Minibinder swaps against SirA

The binder covers a mostly helical face of SirA, the sporulation inhibitor of replication protein from Alkalicoccobacillus, where leucines, isoleucines and aromatic residues lie among charged side chains. It is a 74-residue minibinder that meets this face with two helices. Every structure and outcome here comes from computational prediction, and nothing is measured in an assay.

Target sequence: MRSYQLYLLEEDIVQRYYGQEIKLFNLFCERFQANLALKPLLTKQVEFITKPLPVKHLTKILSKEDHYLNSDQINISTFRMAHPPSESWIDVKLRDHYLLVTAFGKMEVETRLFERLKELDSHFFAVNVGQHRFGWLGPLKKAQAF

Starting binder: QLSKEEVFDIFSEQIKELRKVQKEMKKAKEEAEESEDEDDSTAPAFSKLAKQFREKLEEYAKINDALFEEVRNQ

Backbone model:
């Protein structure tokens, strides 16, 4: 089971912190792990450097038919995409400023999701807190692919 | 004029300071719990640090709101 948060960053932030992604990761980790006292402060800090998700465009992208992933919208903010032959799936939950992603099975489920997200906007930043992994979804210019 | 990078550095320092106080609070709580003297004066140390944490948190929230407004008005 693999878990991610995906943030959509402001263009100025992308340009200024390219090569310094650890600073972005640290803030997102602090917010994800925040207790009730710190959470409001950290939420505003994250919202300052990220864009609100384009829900209508994301709904369209996440609902697309694909020869690999069968897509279902479970509710207004939740999508499940599956590849039954490999018993693999990926769940996406939309929040105001980030996606909550849970993946199981073949890594291809992430690869497929991330390619769709790159088509929408190249400034998604992926964070896996538990594995201490982070990066851009694809090459911006020498950016780390996930 | 204040850049988003400068604001982000301010955020980083705020979190470091809050974590520093939080670590001191954990130490004070652990020391109070390791003391078998109950009715104890170490509770004032934790209470003082907890007040300091809340005051810093409120101060940083106000500073951030002002920074957000300043950058928005550029």
């Amino acid at each position: 089971m693999r878990s991610y948060q995906l943030y959509l960053l402001e263009e100025d932030i992308v340009q200024r912190y390219y090569g310094q992604e650890i600073k972005l990761f640290n803030l997102f980790c602090e917010r994800f792990q925040a207790n009730l006292a710190l959470k409001p402060l950290l939420t505003k800090q994250v919202e300052f450097i990220t864009k609100p998700l384009p829900v209508k465009h994301l709904t369209k992208i996440l609902s697309k038919e694909d020869h690999y992933l069968n897509s279902d919208q479970i509710n207004i903010s939740t999508f499940r995409m599956a590849h039954p032959p490999s018993e693999s799936w990926i769940d996406v939950k939309l929040r105001d400023h980030y996606l909550l992603v849970t993946a199981f099975g073949k890594m291809e489920v992430e690869t497929r999701l991330f390619e769709r997200l790159k088509e929408l906007d190249s400034h998604f930043f992926a964070v896996n807190v538990g594995q201490h992994r982070f990066g851009w979804l694809g090459p911006l210019k020498k950016a780390q692919a996930f | 004029q204040l850049s988003k990078e400068e604001v982000f550095d301010i955020f980083s320092e705020q979190i470091k300071e809050l974590r520093k106080v939080q670590k001191e609070m954990k130490k004070a709580k652990e020391e109070a719990e390791e003391s078998e003297d109950e009715d104890d004066s170490t509770a004032p140390a934790f209470s003082k640090l907890a007040k300091q944490f809340r005051e810093k948190l409120e101060e940083y929230a106000k500073i951030n709101d002002a920074l957000f407004e300043e950058v928005r008005n550029q």

Each mutant is built on, and compared with, the best design so far, called the baseline.

1. S3T changes a binder loop residue, Ser3, that has no steady contact with SirA. By the model's reckoning, the mutant is a stronger binder than the starting design. Thr3 only grazes target Arg16, too little to explain the gain. S3T enters the baseline.

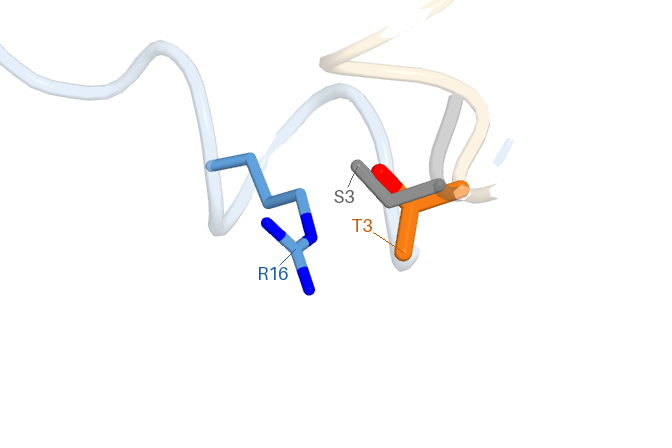
S3T near target Arg16, with the old side chain in gray, the new one in orange and target residues in blue. Only one of the repeated predictions is pictured each time, with dashes for its possible hydrogen bonds; the text counts only contacts that most of the models share.

2. D65W/F68D alters helix 2, where binder Asp65 forms a salt bridge with target Lys44 and Phe68 rests against Lys44 and Phe48. Adding these swaps should make binding much weaker. Trp65 hardly reaches Lys44, while Asp68 takes over the salt bridge and still touches Phe48. A relocated charge pair probably cannot repay the loss of an aromatic ring, though either swap could be costly.

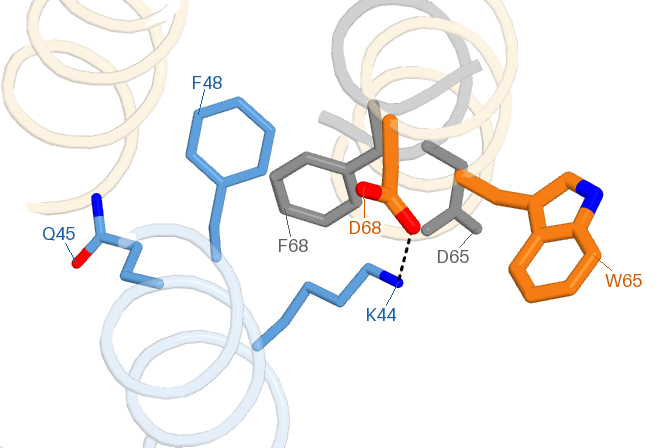
F68D and D65W with target Lys44, Gln45 and Phe48.

3. S47R replaces binder Ser47, a helix 2 residue with no lasting target contact. As for this swap, the binder is predicted to end up binding about as well as before. Arg47 finds no partner either, which likely explains the indifference. The baseline stays.

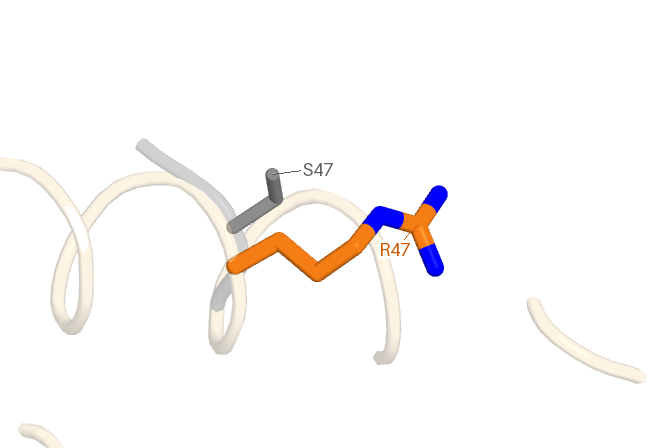
S47R, with no target residue close enough to be drawn.

4. F68Q changes only binder Phe68, the ring lying against target Lys44 and Phe48. The swap is predicted to be highly unfavorable for binding. Gln68 hydrogen-bonds to the Lys44 backbone and still meets Phe48, while binder Lys4 loses target Ile13. A polar amide seems a poor substitute for a broad hydrophobic ring here, even with a hydrogen bond added.

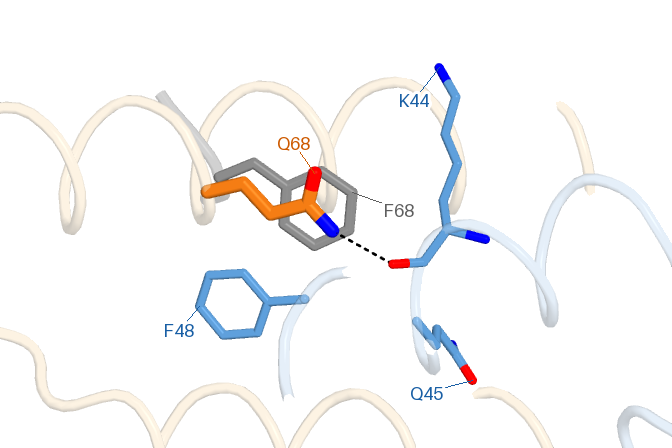
F68Q with target Lys44, Gln45 and Phe48.

5. I15V shortens binder Ile15, which sits in helix 1 against target Glu30 and Leu42. The mutant's modelled grip on the target is far looser than before. Val15 keeps Glu30 but no longer reaches Leu42. Both side chains are branched and hydrophobic, so the missing carbon probably matters by leaving a gap.

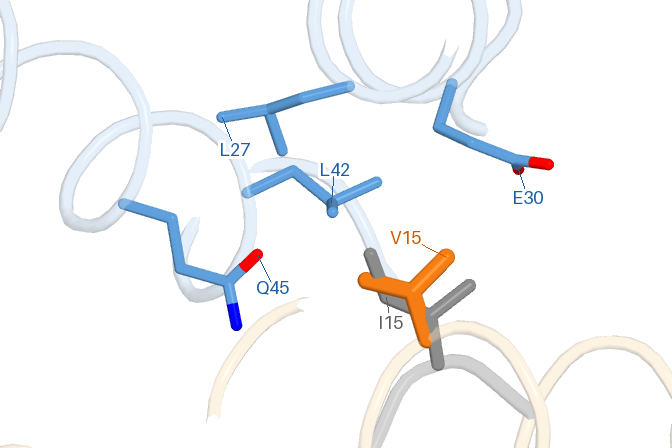
I15V among target Leu27, Glu30, Leu42 and Gln45.

6. F11L/A61E changes both binder helices: Phe11 leans on target Gln45 and Phe48, and Ala61 just brushes Leu41. Together the swaps greatly weaken predicted binding. Leu11 retains Gln45 but loses Phe48, Glu61 skims Pro40 and Leu41, and binder Leu57 leaves target Ala37. The lost ring-to-ring contact is a plausible cause, but neither swap is tested alone.

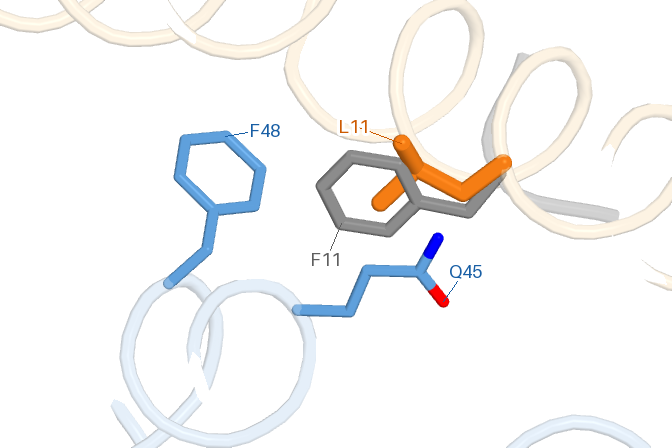
F11L with target Gln45 and Phe48.

7. F68P puts proline in place of binder Phe68, the helix 2 neighbor of target Lys44 and Phe48. By the model's reckoning, this mutant is a far weaker binder than the baseline. No reliable bound arrangement emerges, so new contacts cannot be read. Proline removes the aromatic ring and may also distort the helix, since it has no backbone NH to donate.

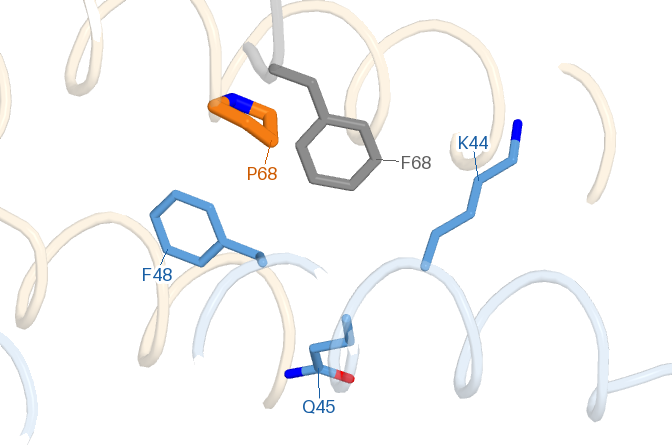
F68P with target Lys44, Gln45 and Phe48.

8. L57H/V71L alters binder Leu57, which touches target Ala37 and Leu41, and Val71, which touches Phe48. Adding the pair to helix 2 should make binding much weaker. The binder's placement becomes uncertain. Histidine may be too polar for its nonpolar neighbors, or leucine may crowd Phe48; the effects cannot be separated.

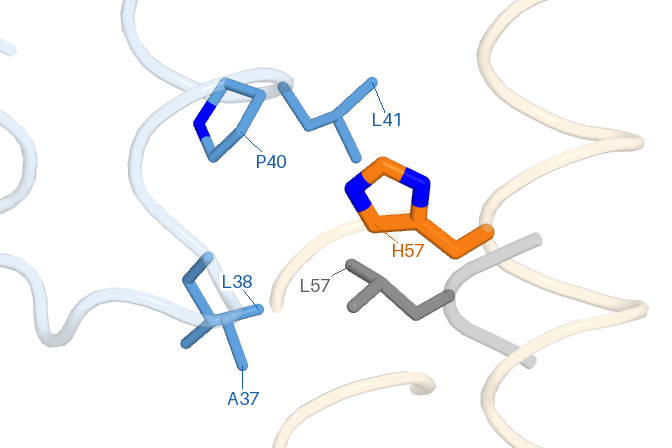
L57H with target Ala37, Leu38, Pro40 and Leu41.

9. F11D/R19H replaces binder Phe11, next to target Gln45 and Phe48, and Arg19, the salt-bridge partner of target Glu30. With these helix 1 swaps, the binder is expected to end up binding far worse. Asp11 touches only Gln45, His19 barely reaches Glu30 and Leu38, and binder Gln14 loses its hydrogen bond to Gln45. Giving up both aromatic packing and a charge pair probably accounts for the drop.

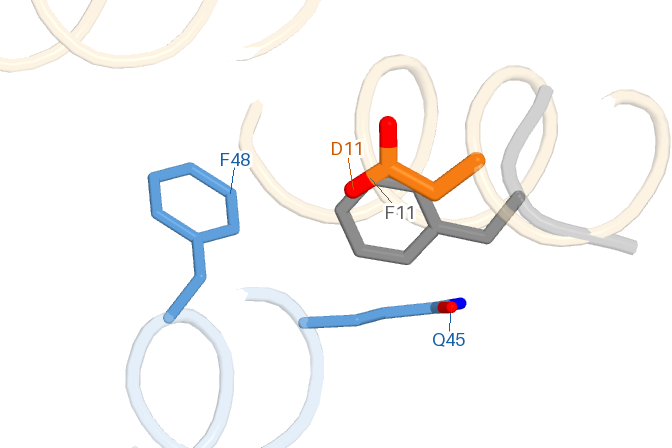
F11D with target Gln45 and Phe48.

10. L57F/F68G enlarges binder Leu57, beside target Ala37 and Leu41, and removes the Phe68 side chain from Lys44 and Phe48. The combination is computed to be very unfavorable for binding. The model settles on no trustworthy complex. Glycine offers no packing and tends to loosen helices, and the other Phe68 results suggest that losing the ring could suffice. The effect of Phe57 itself remains unknown.

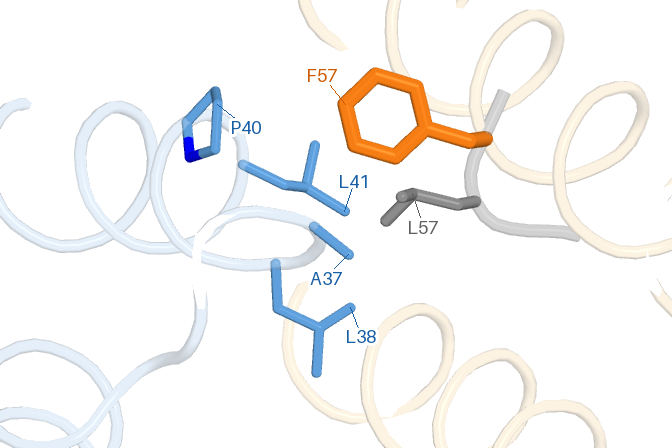
L57F with target Ala37, Leu38, Pro40 and Leu41.

11. K4R changes binder Lys4 in helix 1, which in the baseline pairs with target Glu10 and lies against Ile13 and Phe48. The mutant's predicted grip on the target is tighter than before. Arg4 touches Glu10, Asp12, Ile13 and Phe48, now forming its salt bridge with Asp12 and a hydrogen bond to the Phe48 backbone. Binder Asp9 also gains a hydrogen bond to target Tyr17. The broad guanidinium group likely helps by engaging acid and backbone at once. K4R joins S3T in the baseline.

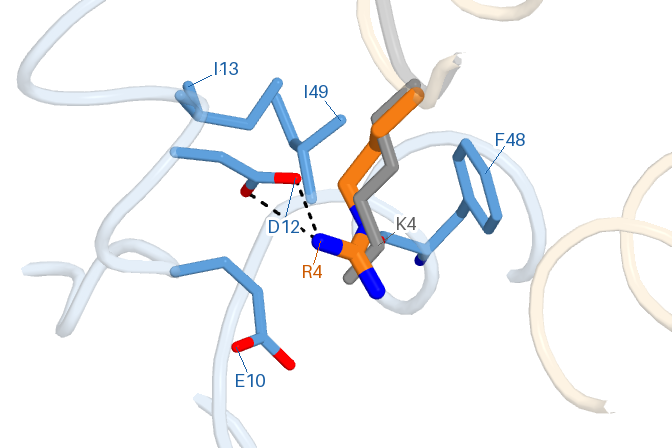
K4R among target Glu10, Asp12, Ile13, Phe48 and Ile49.

12. R4Y/R19L removes positive charge from binder Arg4, paired with target Asp12, and Arg19, paired with Glu30. In the model, these swaps sharply weaken binding to the target. Tyr4 keeps the same neighbors but neither the salt bridge nor the backbone hydrogen bond, and Leu19 merely grazes Glu30 and Leu38. Nonpolar contact apparently cannot replace the charge pairs, though each swap's share is unclear.

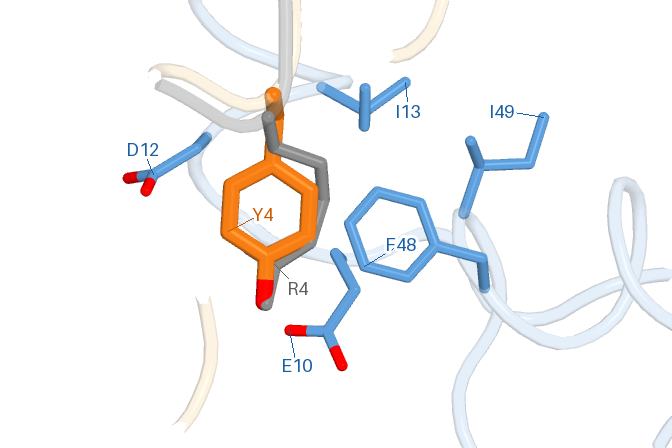
R4Y among target Glu10, Asp12, Ile13, Phe48 and Ile49.

13. F53Y adds a hydroxyl to binder Phe53, which rests on target Ala37 and Leu38 from helix 2. By the model's reckoning, the mutant is about as good a binder as the baseline. Tyr53 only lightly touches Asn35, Ala37 and Leu38, while binder Leu57 shifts from target Leu41 to Leu38. This patch seems to tolerate some repacking. The baseline keeps Phe53.

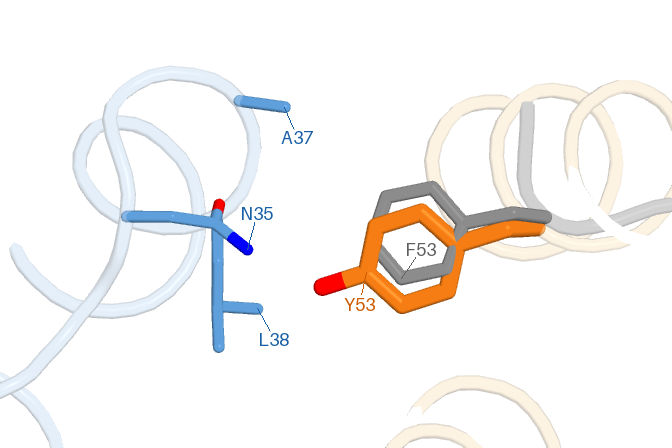
F53Y with target Asn35, Ala37 and Leu38.

14. R4E reverses the charge of binder Arg4, which bonds to target Asp12 and the Phe48 backbone. Adding this swap should make binding far weaker. Glu4 still touches Ile13 and Phe48, but both bonds vanish and its negative charge sits close to Asp12. Repulsion in place of attraction is the likely reason.

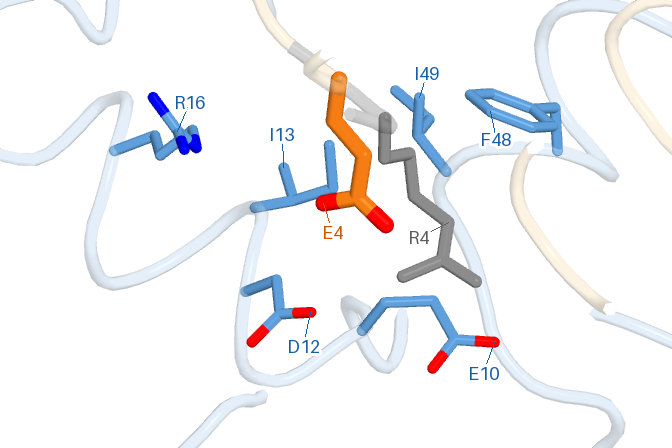
R4E with target Glu10, Asp12, Ile13, Arg16 and Phe48.

15. L18H replaces binder Leu18, which meets target Leu38 from helix 1. As for this swap, the binder is predicted to end up binding much worse. His18 still contacts Leu38, but binder Phe53 loses Leu38 and Leu57 loses target Leu41. The polar ring probably unsettles a hydrophobic cluster shared by both helices.

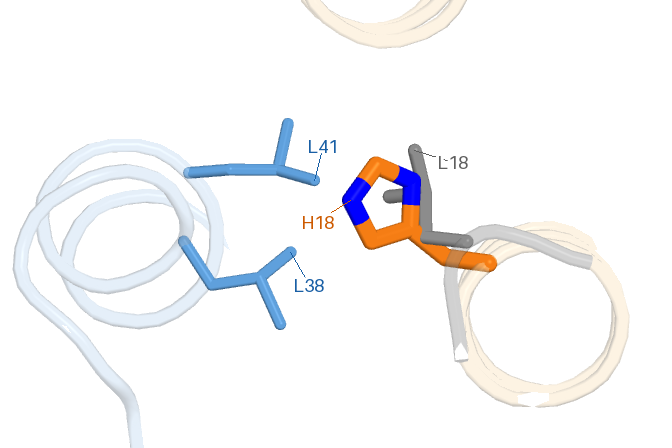
L18H with target Leu38 and Leu41.

16. R19K/A61E changes binder Arg19, salt-bridged to target Glu30, and Ala61, in faint contact with Leu41. The pair is predicted to be favorable for binding. Lys19 preserves the salt bridge, and Glu61 settles against Leu41, presumably through its nonpolar stem. Binder Gln22 now hydrogen-bonds to target Asn35 and touches Leu38. Neither swap can be credited alone, but the presence of Glu61 in a better design points to F11L as the likelier problem in mutant 6. Both swaps enter the baseline.

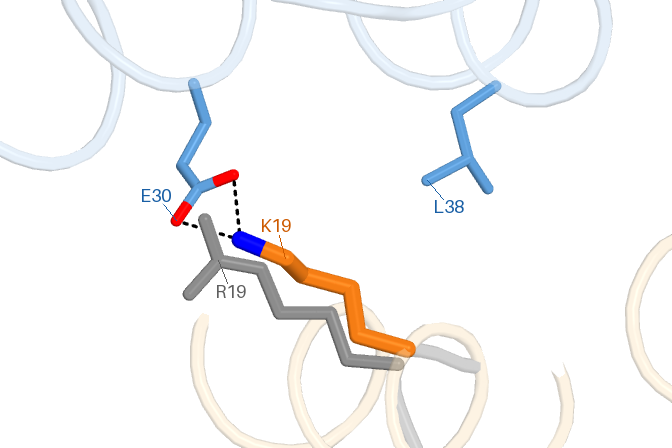
R19K with target Glu30 and Leu38.

17. D37G/R72N changes binder Asp37, a loop residue with no steady target contact, and Arg72 in helix 2, which skims target Glu47 and Phe48. The mutant's modelled grip is essentially no tighter or looser than before. Gly37 stays clear of SirA, Asn72 just brushes Phe48, and binder Glu5 loses a salt bridge to target Arg16. Both sites are probably too peripheral to matter much. The baseline stays.

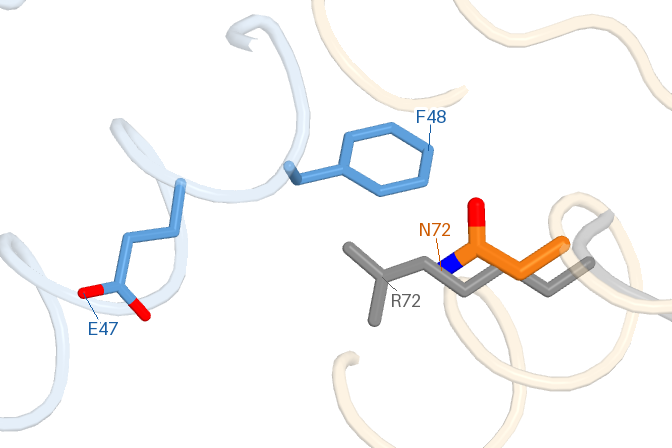
R72N with target Glu47 and Phe48.

The best design overall is mutant 16, carrying S3T/K4R/R19K/A61E. It has a confidently modelled interface and is predicted to bind far better than the starting design.

Final binder: QLTREEVFDIFSEQIKELKKVQKEMKKAKEEAEESEDEDDSTAPAFSKLAKQFREKLEEYEKINDALFEEVRNQ

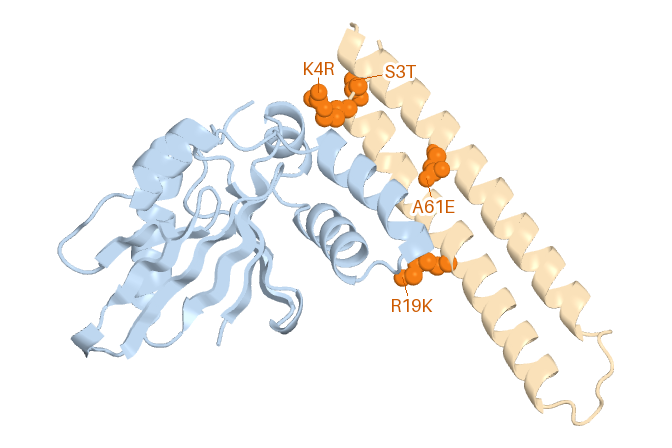
The final complex, with the target in pale blue, the binder in pale orange and side chains that differ from the start as orange spheres.

Against SirA, the predictions favor a hydrophobic center flanked by matched charges. Target Phe48 is best served by an aromatic ring at binder position 68 and probably at 11, with Val7 and Val71 alongside. Binder Ile15 supplies the reach to target Leu42, while Leu18, Phe53 and Leu57 cover the patch around Leu38 and Leu41, where Tyr53 is also tolerated. Binder Phe8 contacts target Tyr17, Leu24, Leu27 and Ile49, though no mutant tests it.

At the edges, the predictions favor arginine at binder position 4 for target Asp12 and the Phe48 backbone, and lysine or arginine at 19 for Glu30. The best design also keeps binder Asp65 opposite target Lys44, along with Thr3 and Glu61. Binder positions 37, 47 and 72 appear permissive. The changes to avoid are shrinking the central hydrophobic side chains or making them polar, putting proline or glycine at 68, and facing the target's acidic residues with a neutral or negative side chain.